# Design review: a nanobody against protein E6 of human papillomavirus 47

Target, protein E6: MAQKALEQTTVKEEKLELPTTIRGLAQLLDIPLVDCLLPCNFCGRFLDYLEVCEFDYKKLTLIWKDYSVYACCRLCCSATATYEFNVFYQQTVLGRDIELATGLSIFEIDIRCHTCLSFLDIIEKLDSCGRGLPFHKVRNAWKGVCRQCKHFYNDW

Starting nanobody, numbered sequentially along the chain: EVQLLESGGGEVQPGGSLRLSCAASGFTFSRSIMSWYRQAPGKQREWVSTIDHEGSTKYAESVKGRFTISRDNAKNTLYLQMSSLRAEDTAVYYCAKSYPIYIRRGGPTLLAPYWGQGTLVTVKP

The two are predicted to dock like this:
């Protein structure tokens, strides 16, 4: 019954470094990514395949607790992002003023969407700069808006 | 930091008994799934037994009826009571902290990322 599954256990001779991505976990277990079922840390629901891909694409990290490992589903990820924004907001700058505020080129600044936590690609960063859209500093990290979430701004 | 320390190994005659212990620290033992594995000379490590946080147990077919896994959550200690020992039970026995990973096709598998250094059990011919 479970004995066949247990024979697939992967270990190092000393200590195993735990994977931080779902793809890394699937590789460690030698299973297809689509077969890996991970519960959401916040609501307990298993992520569907698209959510698995999104979790890794967003470079979110697995949460290893006492008896289980967890990811974060799309809805809870967005809820967490909104909570972080509301609680840890620090300042807002517009467009290219982020370069002045940081002393860095926009190409050097890692920026997540404050709504969904996806990283902004270079085109999204440049669009925000050119249109004078806001960048927000939240818990010492810069946030903007990705193309998917831009309709949440009234003027955007 | 997860730490696991096995003890209780030694030499025993065929048909004899031995009790292994594993002292655990660095995590919430009472909420963890704990396992025993063993590795015989020249063989790959194999699963022996698992006990979950509610006390439910599972055993490899080769040890079923002869070995008993148990836990004492007040002492953060895992036990393996071995009886009716055979020469093929000779191995280094490892205590492991395990995680169930759910797989769409089939039952859950165990990932055992944390291991102790092991304790040697020798069953003399």
């Amino acid at each position: 019954m479970a004995q066949k599954a247990l024979e697939q256990t992967t270990v190092k001779e000393e200590k195993l470094e735990l994977p931080t991505t779902i793809r890394g976990l699937a590789q460690l277990l030698d299973i297809p990514l689509v077969d890996c079922l991970l519960p959401c840390n916040f609501c307990g629901r298993f992520l569907d395949y698209l959510e698995v891909c999104e979790f890794d694409y967003k470079k979110l990290t697995l949460i290893w607790k006492d008896y289980s490992v967890y990811a974060c589903c799309r809805l809870c990820c967005s809820a967490t992002a909104t909570y972080e924004f509301n609680v840890f907001y620090q300042q807002t700058v517009l467009g290219r003023d982020i370069e002045l505020a940081t002393g860095l080129s926009i190409f050097e600044i890692d920026i997540r969407c404050h709504t969904c936590l996806s990283f902004l690609d270079i085109i999204e960063k440049l669009d925000s700069c050119g249109r004078g859209l806001p960048f927000h500093k939240v818990r010492n990290a810069w946030k903007g808006v990705c193309r998917q979430c831009k309709h949440f701004y009234n003027d955007w | 930091e997860v730490q696991l320390l096995e003890s209780g190994g030694g030499e025993v005659q065929p048909g004899g008994s031995l009790r292994l212990s594993c002292a655990a620290s660095g995590f919430t033992f009472s909420r963890s799934i704990m396992s025993w594995y063993r590795q015989a000379p020249g063989k790959q490590r194999e699963w022996v037994s698992t006990i979950d946080h509610e006390g439910s147990t599972k055993y490899a077919e080769s040890v079923k009826g002869r070995f008993t896994i148990s836990r004492d959550n007040a002492k953060n200690t895992l036990y393996l009571q071995m009886s009716s020992l055979r020469a093929e039970d000779t191995a280094v026995y490892y205590c492991a902290k395990s995680y169930p990973i759910y797989i769409r096709r089939g039952g859950p598998t165990l990932l055992a990322p944390y291991w102790g250094q092991g304790t040697l059990v020798t069953v003399k011919p």

Nothing here has been measured in an experiment; all structures and effects on binding are a model's predictions.

## CDR3 along the target's L28 to F46 stretch

The first round, L111M in CDR3, seems not to matter for predicted binding. The binder's L111 rests against target T10, L28, L29 and W64. In a shifted pose, methionine keeps L28, L29 and W64 and trades T10 for L6. This largely nonpolar patch appears to accept either hydrophobic side chain. The parent sequence, the best design so far, keeps leucine.

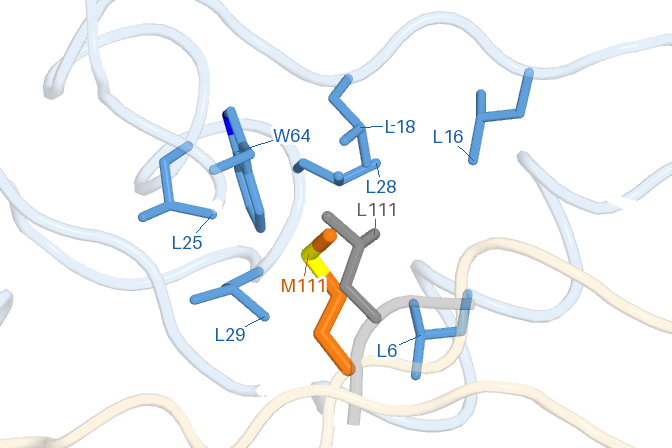
L111M, with the old side chain in gray, the new one in orange, and target residues including L6, L28, L29 and W64 in blue. Dashes in these pictures mark polar contacts in a single prediction; the description keeps to bonds found in a majority of the models.

The predicted effect of R105G, also in CDR3, is slightly favorable, and the replacement is carried forward. Neither arginine nor glycine holds a lasting contact with the target, so the contacts do not explain the gain. Glycine may let the loop bend more easily beside the binder's R104, which binds along target V34 and D35.

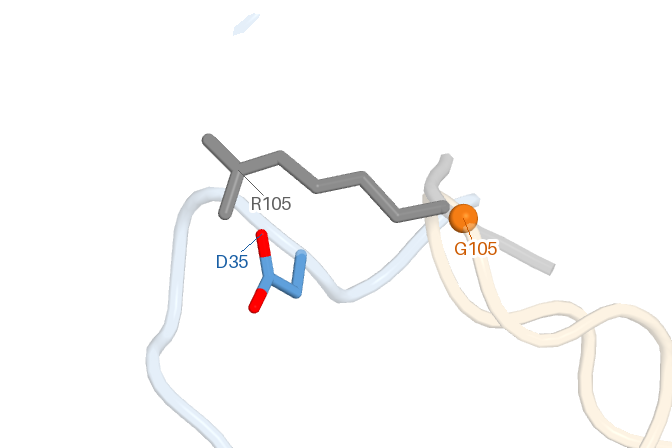
R105G, shown with target D35.

With Y102P in CDR3, the modelled binder probably binds less readily, and tyrosine stays. Y102 makes a main-chain hydrogen bond with target L37 and lies against target F46. Proline touches L37 but keeps neither interaction. The pose shifts, and the binder's I101 and L111 lose target L25 and L28, respectively. Proline has no amide hydrogen or aromatic ring and constrains the backbone, any of which could contribute.

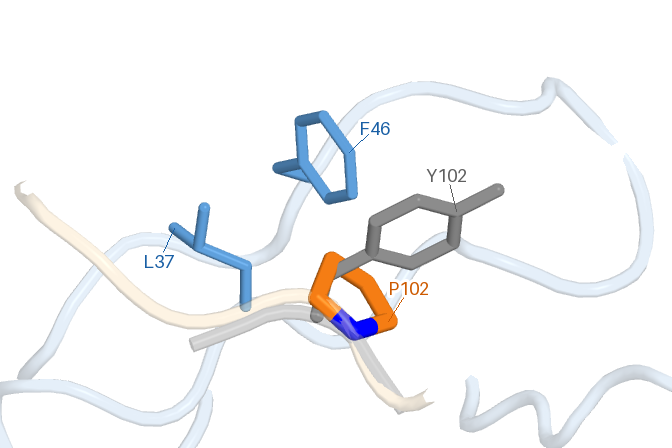
Y102P beside target L37 and F46.

## CDR2 and the middle of CDR3

After K58D in CDR2, the complex is predicted to hold as before, so lysine remains. K58 has no persistent partner in the parent sequence, whereas aspartate touches target Q3 and hydrogen bonds to its backbone. This added contact near the target's N-terminus brings no evident benefit.

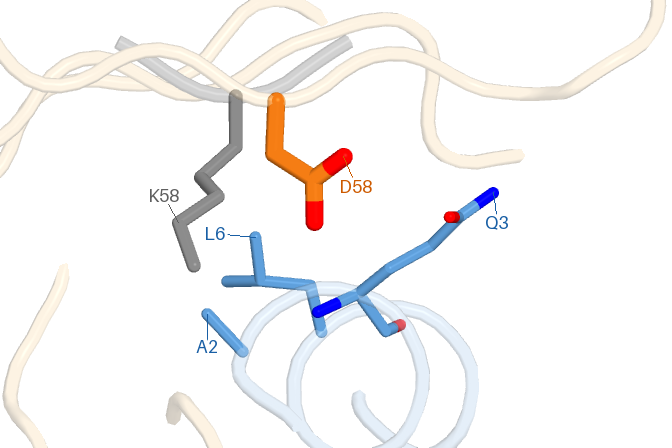
K58D near target A2, Q3 and L6.

G107S in CDR3 appears to make no difference to computed binding and is not kept. Neither residue stays in contact with the target. The pose moves, with framework R45 gaining a salt bridge to target E14 and framework W115 leaving target V11. The loop seems to have room for a small polar side chain here.

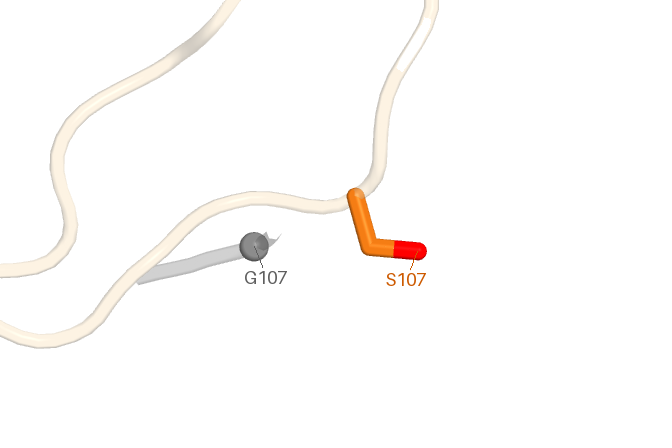
G107S, with no target residue near enough to be drawn.

The modelled effect of Y99W in CDR3 is neutral, and the parent sequence stands. Y99 lies against target W64, Y67 and S68. Tryptophan retains these in a shifted pose, reaches target L18 and hydrogen bonds to the backbone of target K65. The larger ring fits, but tyrosine may already cover the useful surface.

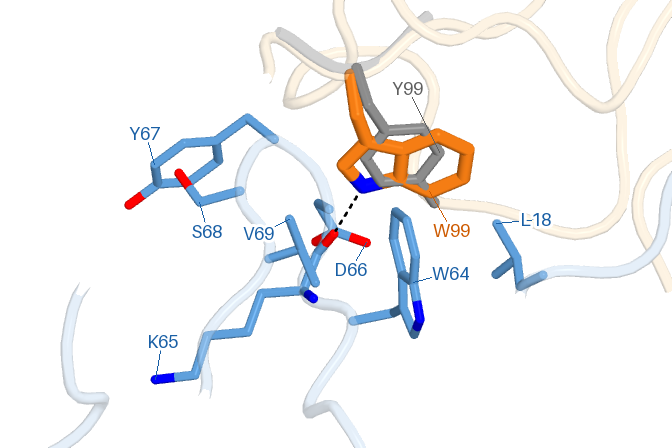
Y99W among target L18, W64, K65, Y67 and S68.

Carrying K58Q in CDR2, the binder is expected to bind as before, and lysine again stays. Glutamine, like lysine, finds no stable partner, although the pose shifts. Positive, negative and neutral side chains all fare alike, which suggests that charge matters little at this position.

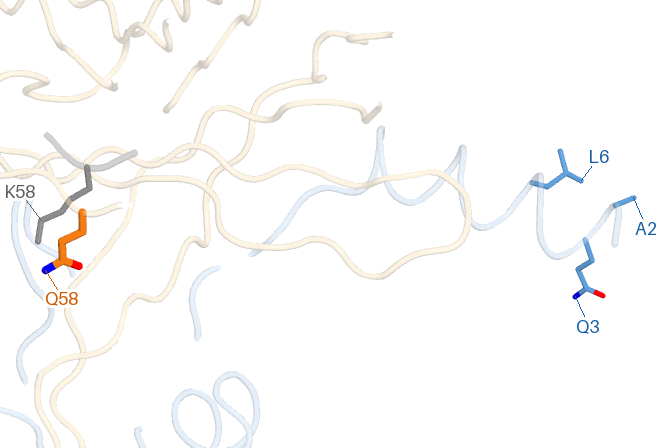
K58Q near target A2, Q3 and L6.

## The ends of CDR3, facing target L16, L18 and Y67

Owing to P113A, late in CDR3, the predicted complex strengthens, and alanine joins the parent sequence. Proline sits against target L16 and L18, which alanine only grazes. Elsewhere, the binder's Y99 gains a hydrogen bond to the backbone of target K65. Since local contact decreases, a plausible reading is that removing the proline ring lets the loop settle more favorably.

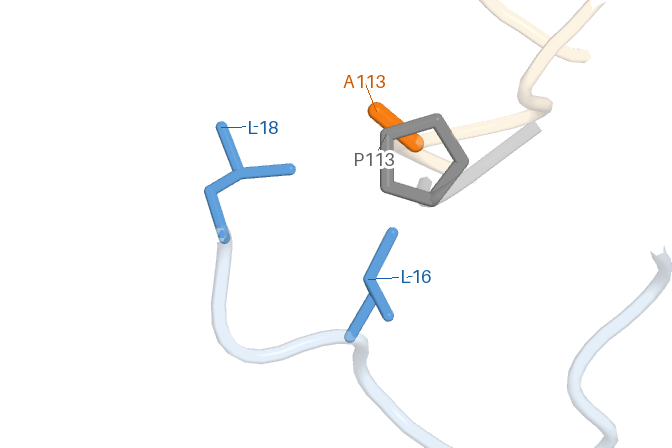
P113A opposite target L16 and L18.

P100E, early in CDR3, seems to help predicted binding and is carried forward. Proline simply rests on target Y67, while glutamate uses its backbone to hydrogen bond with the main chain of Y67 and with target S68. In CDR1, R31 gains a salt bridge to target D66 as T28 loses its hold on that residue, and the bond from binder Y99 to target K65 also disappears. The likely benefit is a backbone that can pair with the target, now that it has an amide hydrogen and more freedom.

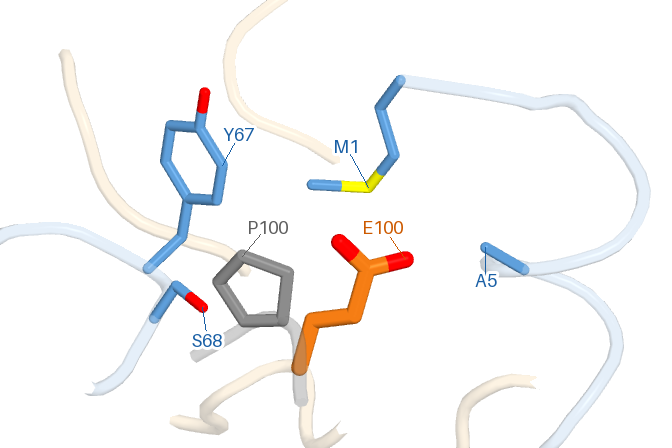
P100E with target Y67, S68, M1 and A5.

## Side chains around the backbone pairing

The computed effect of Y102F in CDR3 is neutral, so tyrosine is retained. Phenylalanine preserves the main-chain hydrogen bond with target L37 and the contact with target F46, though it no longer packs against L37. The hydroxyl looks dispensable. Taken with Y102P, this points to the backbone bond, the ring or both as the useful features.

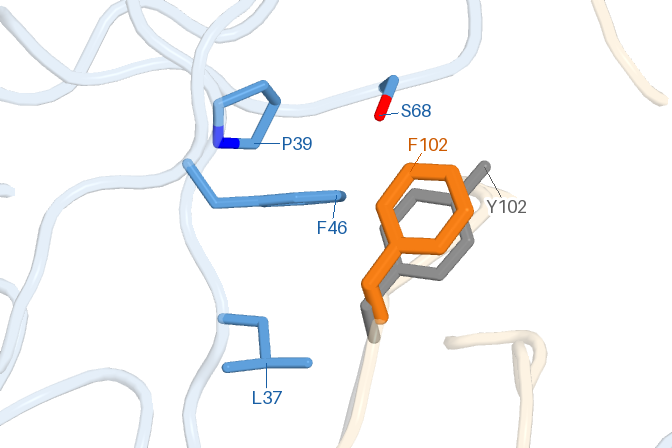
Y102F beside target L37, P39, F46 and S68.

With E100L in CDR3, the binder is predicted to engage the target as readily as before, and glutamate stays. Despite a shift in pose, leucine makes the same backbone hydrogen bonds to target Y67 and S68. That a nonpolar residue matches an acidic one supports the inference that P100E helps by removing proline, with little owed to charge.

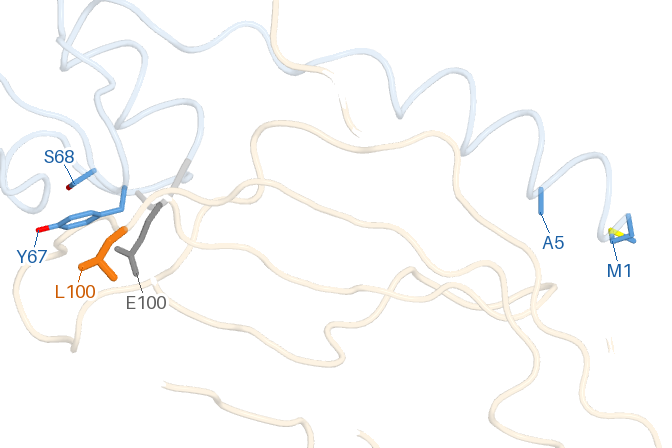
E100L with target Y67, S68, M1 and A5.

Following Y99F in CDR3, the modelled complex is about as stable as before, and the replacement is set aside. Phenylalanine keeps target W64, Y67 and S68, loses L18 and picks up K65. Tyrosine, tryptophan and phenylalanine perform similarly, so their shared aromatic surface appears sufficient. No round tests a nonaromatic residue here.

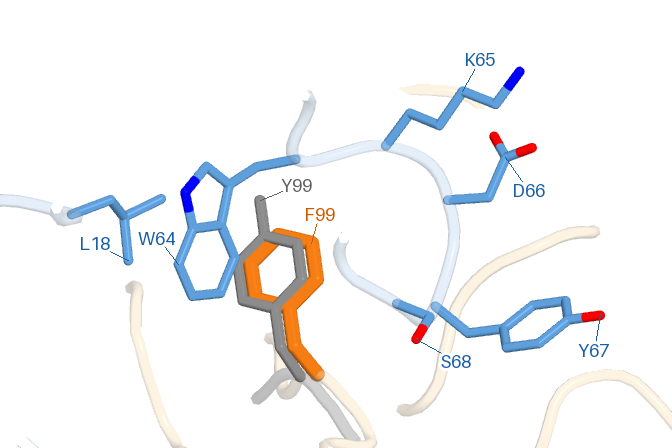
Y99F among target L18, W64, K65, Y67 and S68.

## CDR2 and the surface around target I31

H53R in CDR2 seems to leave predicted binding unchanged, and histidine remains. Both side chains lean on target Y67. The pose shifts, and framework contacts with target V11 give way to others with T10 and L6. Arginine's length and positive charge offer no apparent advantage against the tyrosine ring.

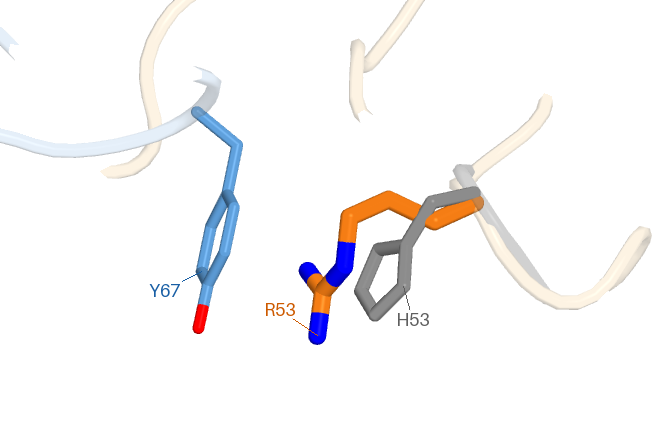
H53R beside target Y67, with the old binder superimposed on the new pose.

The expected effect of S56D, also in CDR2, is neutral, and it is not adopted. Neither serine nor aspartate makes a sustained contact with the target, which may be why the added charge is tolerated. New contacts elsewhere, including a salt bridge from binder E1 to target K15, bring no net gain.

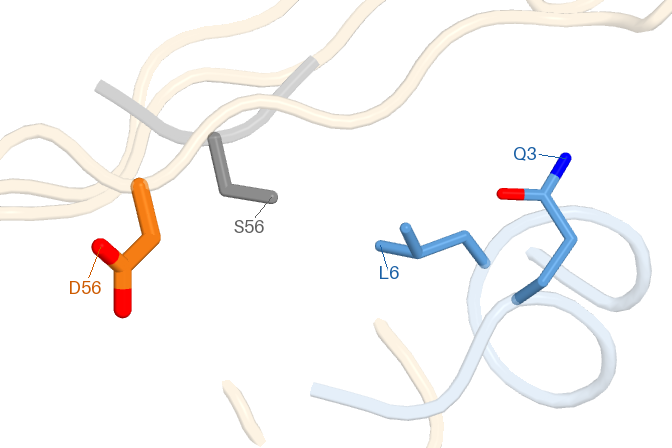
S56D near target Q3 and L6.

Given I103Q in CDR3, the binder binds about as well in the model, and the parent sequence keeps isoleucine. I103 sits against target I31, whereas glutamine only brushes I31, D35 and L37. This hydrophobic contact may contribute little, or new contacts elsewhere, such as those of binder D52 and S56 with target M1, may offset its loss.

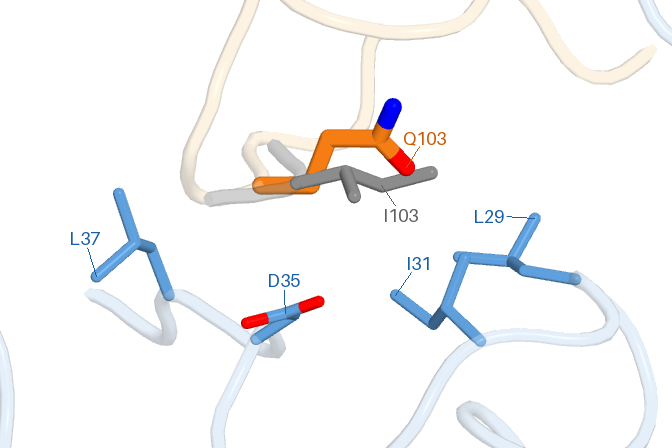
I103Q among target L29, I31, D35 and L37.

## The whole interface

The best design in the series carries R105G, P113A and P100E. It is predicted to bind far better than the starting nanobody, with moderate confidence in the modelled interface.

Final nanobody: EVQLLESGGGEVQPGGSLRLSCAASGFTFSRSIMSWYRQAPGKQREWVSTIDHEGSTKYAESVKGRFTISRDNAKNTLYLQMSSLRAEDTAVYYCAKSYEIYIRGGGPTLLAAYWGQGTLVTVKP

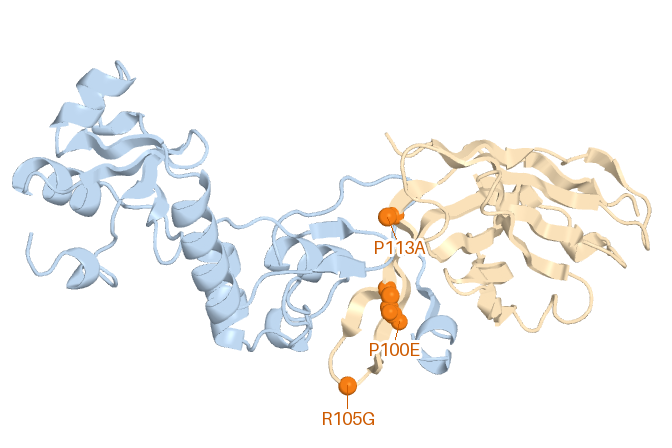
The final complex, with the target in pale blue, the binder in pale orange, and the side chains that differ from the start as orange spheres.

The predictions favor a CDR3 that pairs its backbone with the target: binder position 100 with Y67 and S68, position 102 with L37, and R104 with D35. Nonpolar side chains accompany this pairing, with I101 against target L25, L29 and W64, L111 against L16, L28 and W64, and Y114 against L18. Around target D66 and Y67, the binder's R31 supplies a salt bridge, K97 a hydrogen bond, and I33 and H53 close packing. Framework Y37 and W115 cover target V11. For positions never varied, these roles rest on modelled contacts alone.

The computed results support keeping an aromatic residue at binder position 99, tyrosine or phenylalanine at 102, and leucine or methionine at 111. Glutamate and leucine serve equally at 100, alanine is preferred to proline at 113, and glycine has a slight edge over arginine at 105. The replacements tried at 53, 56, 58, 103 and 107 change little, even when they add contacts. What the predictions chiefly disfavor is proline in CDR3 at positions 100 and 113, and probably at 102 as well.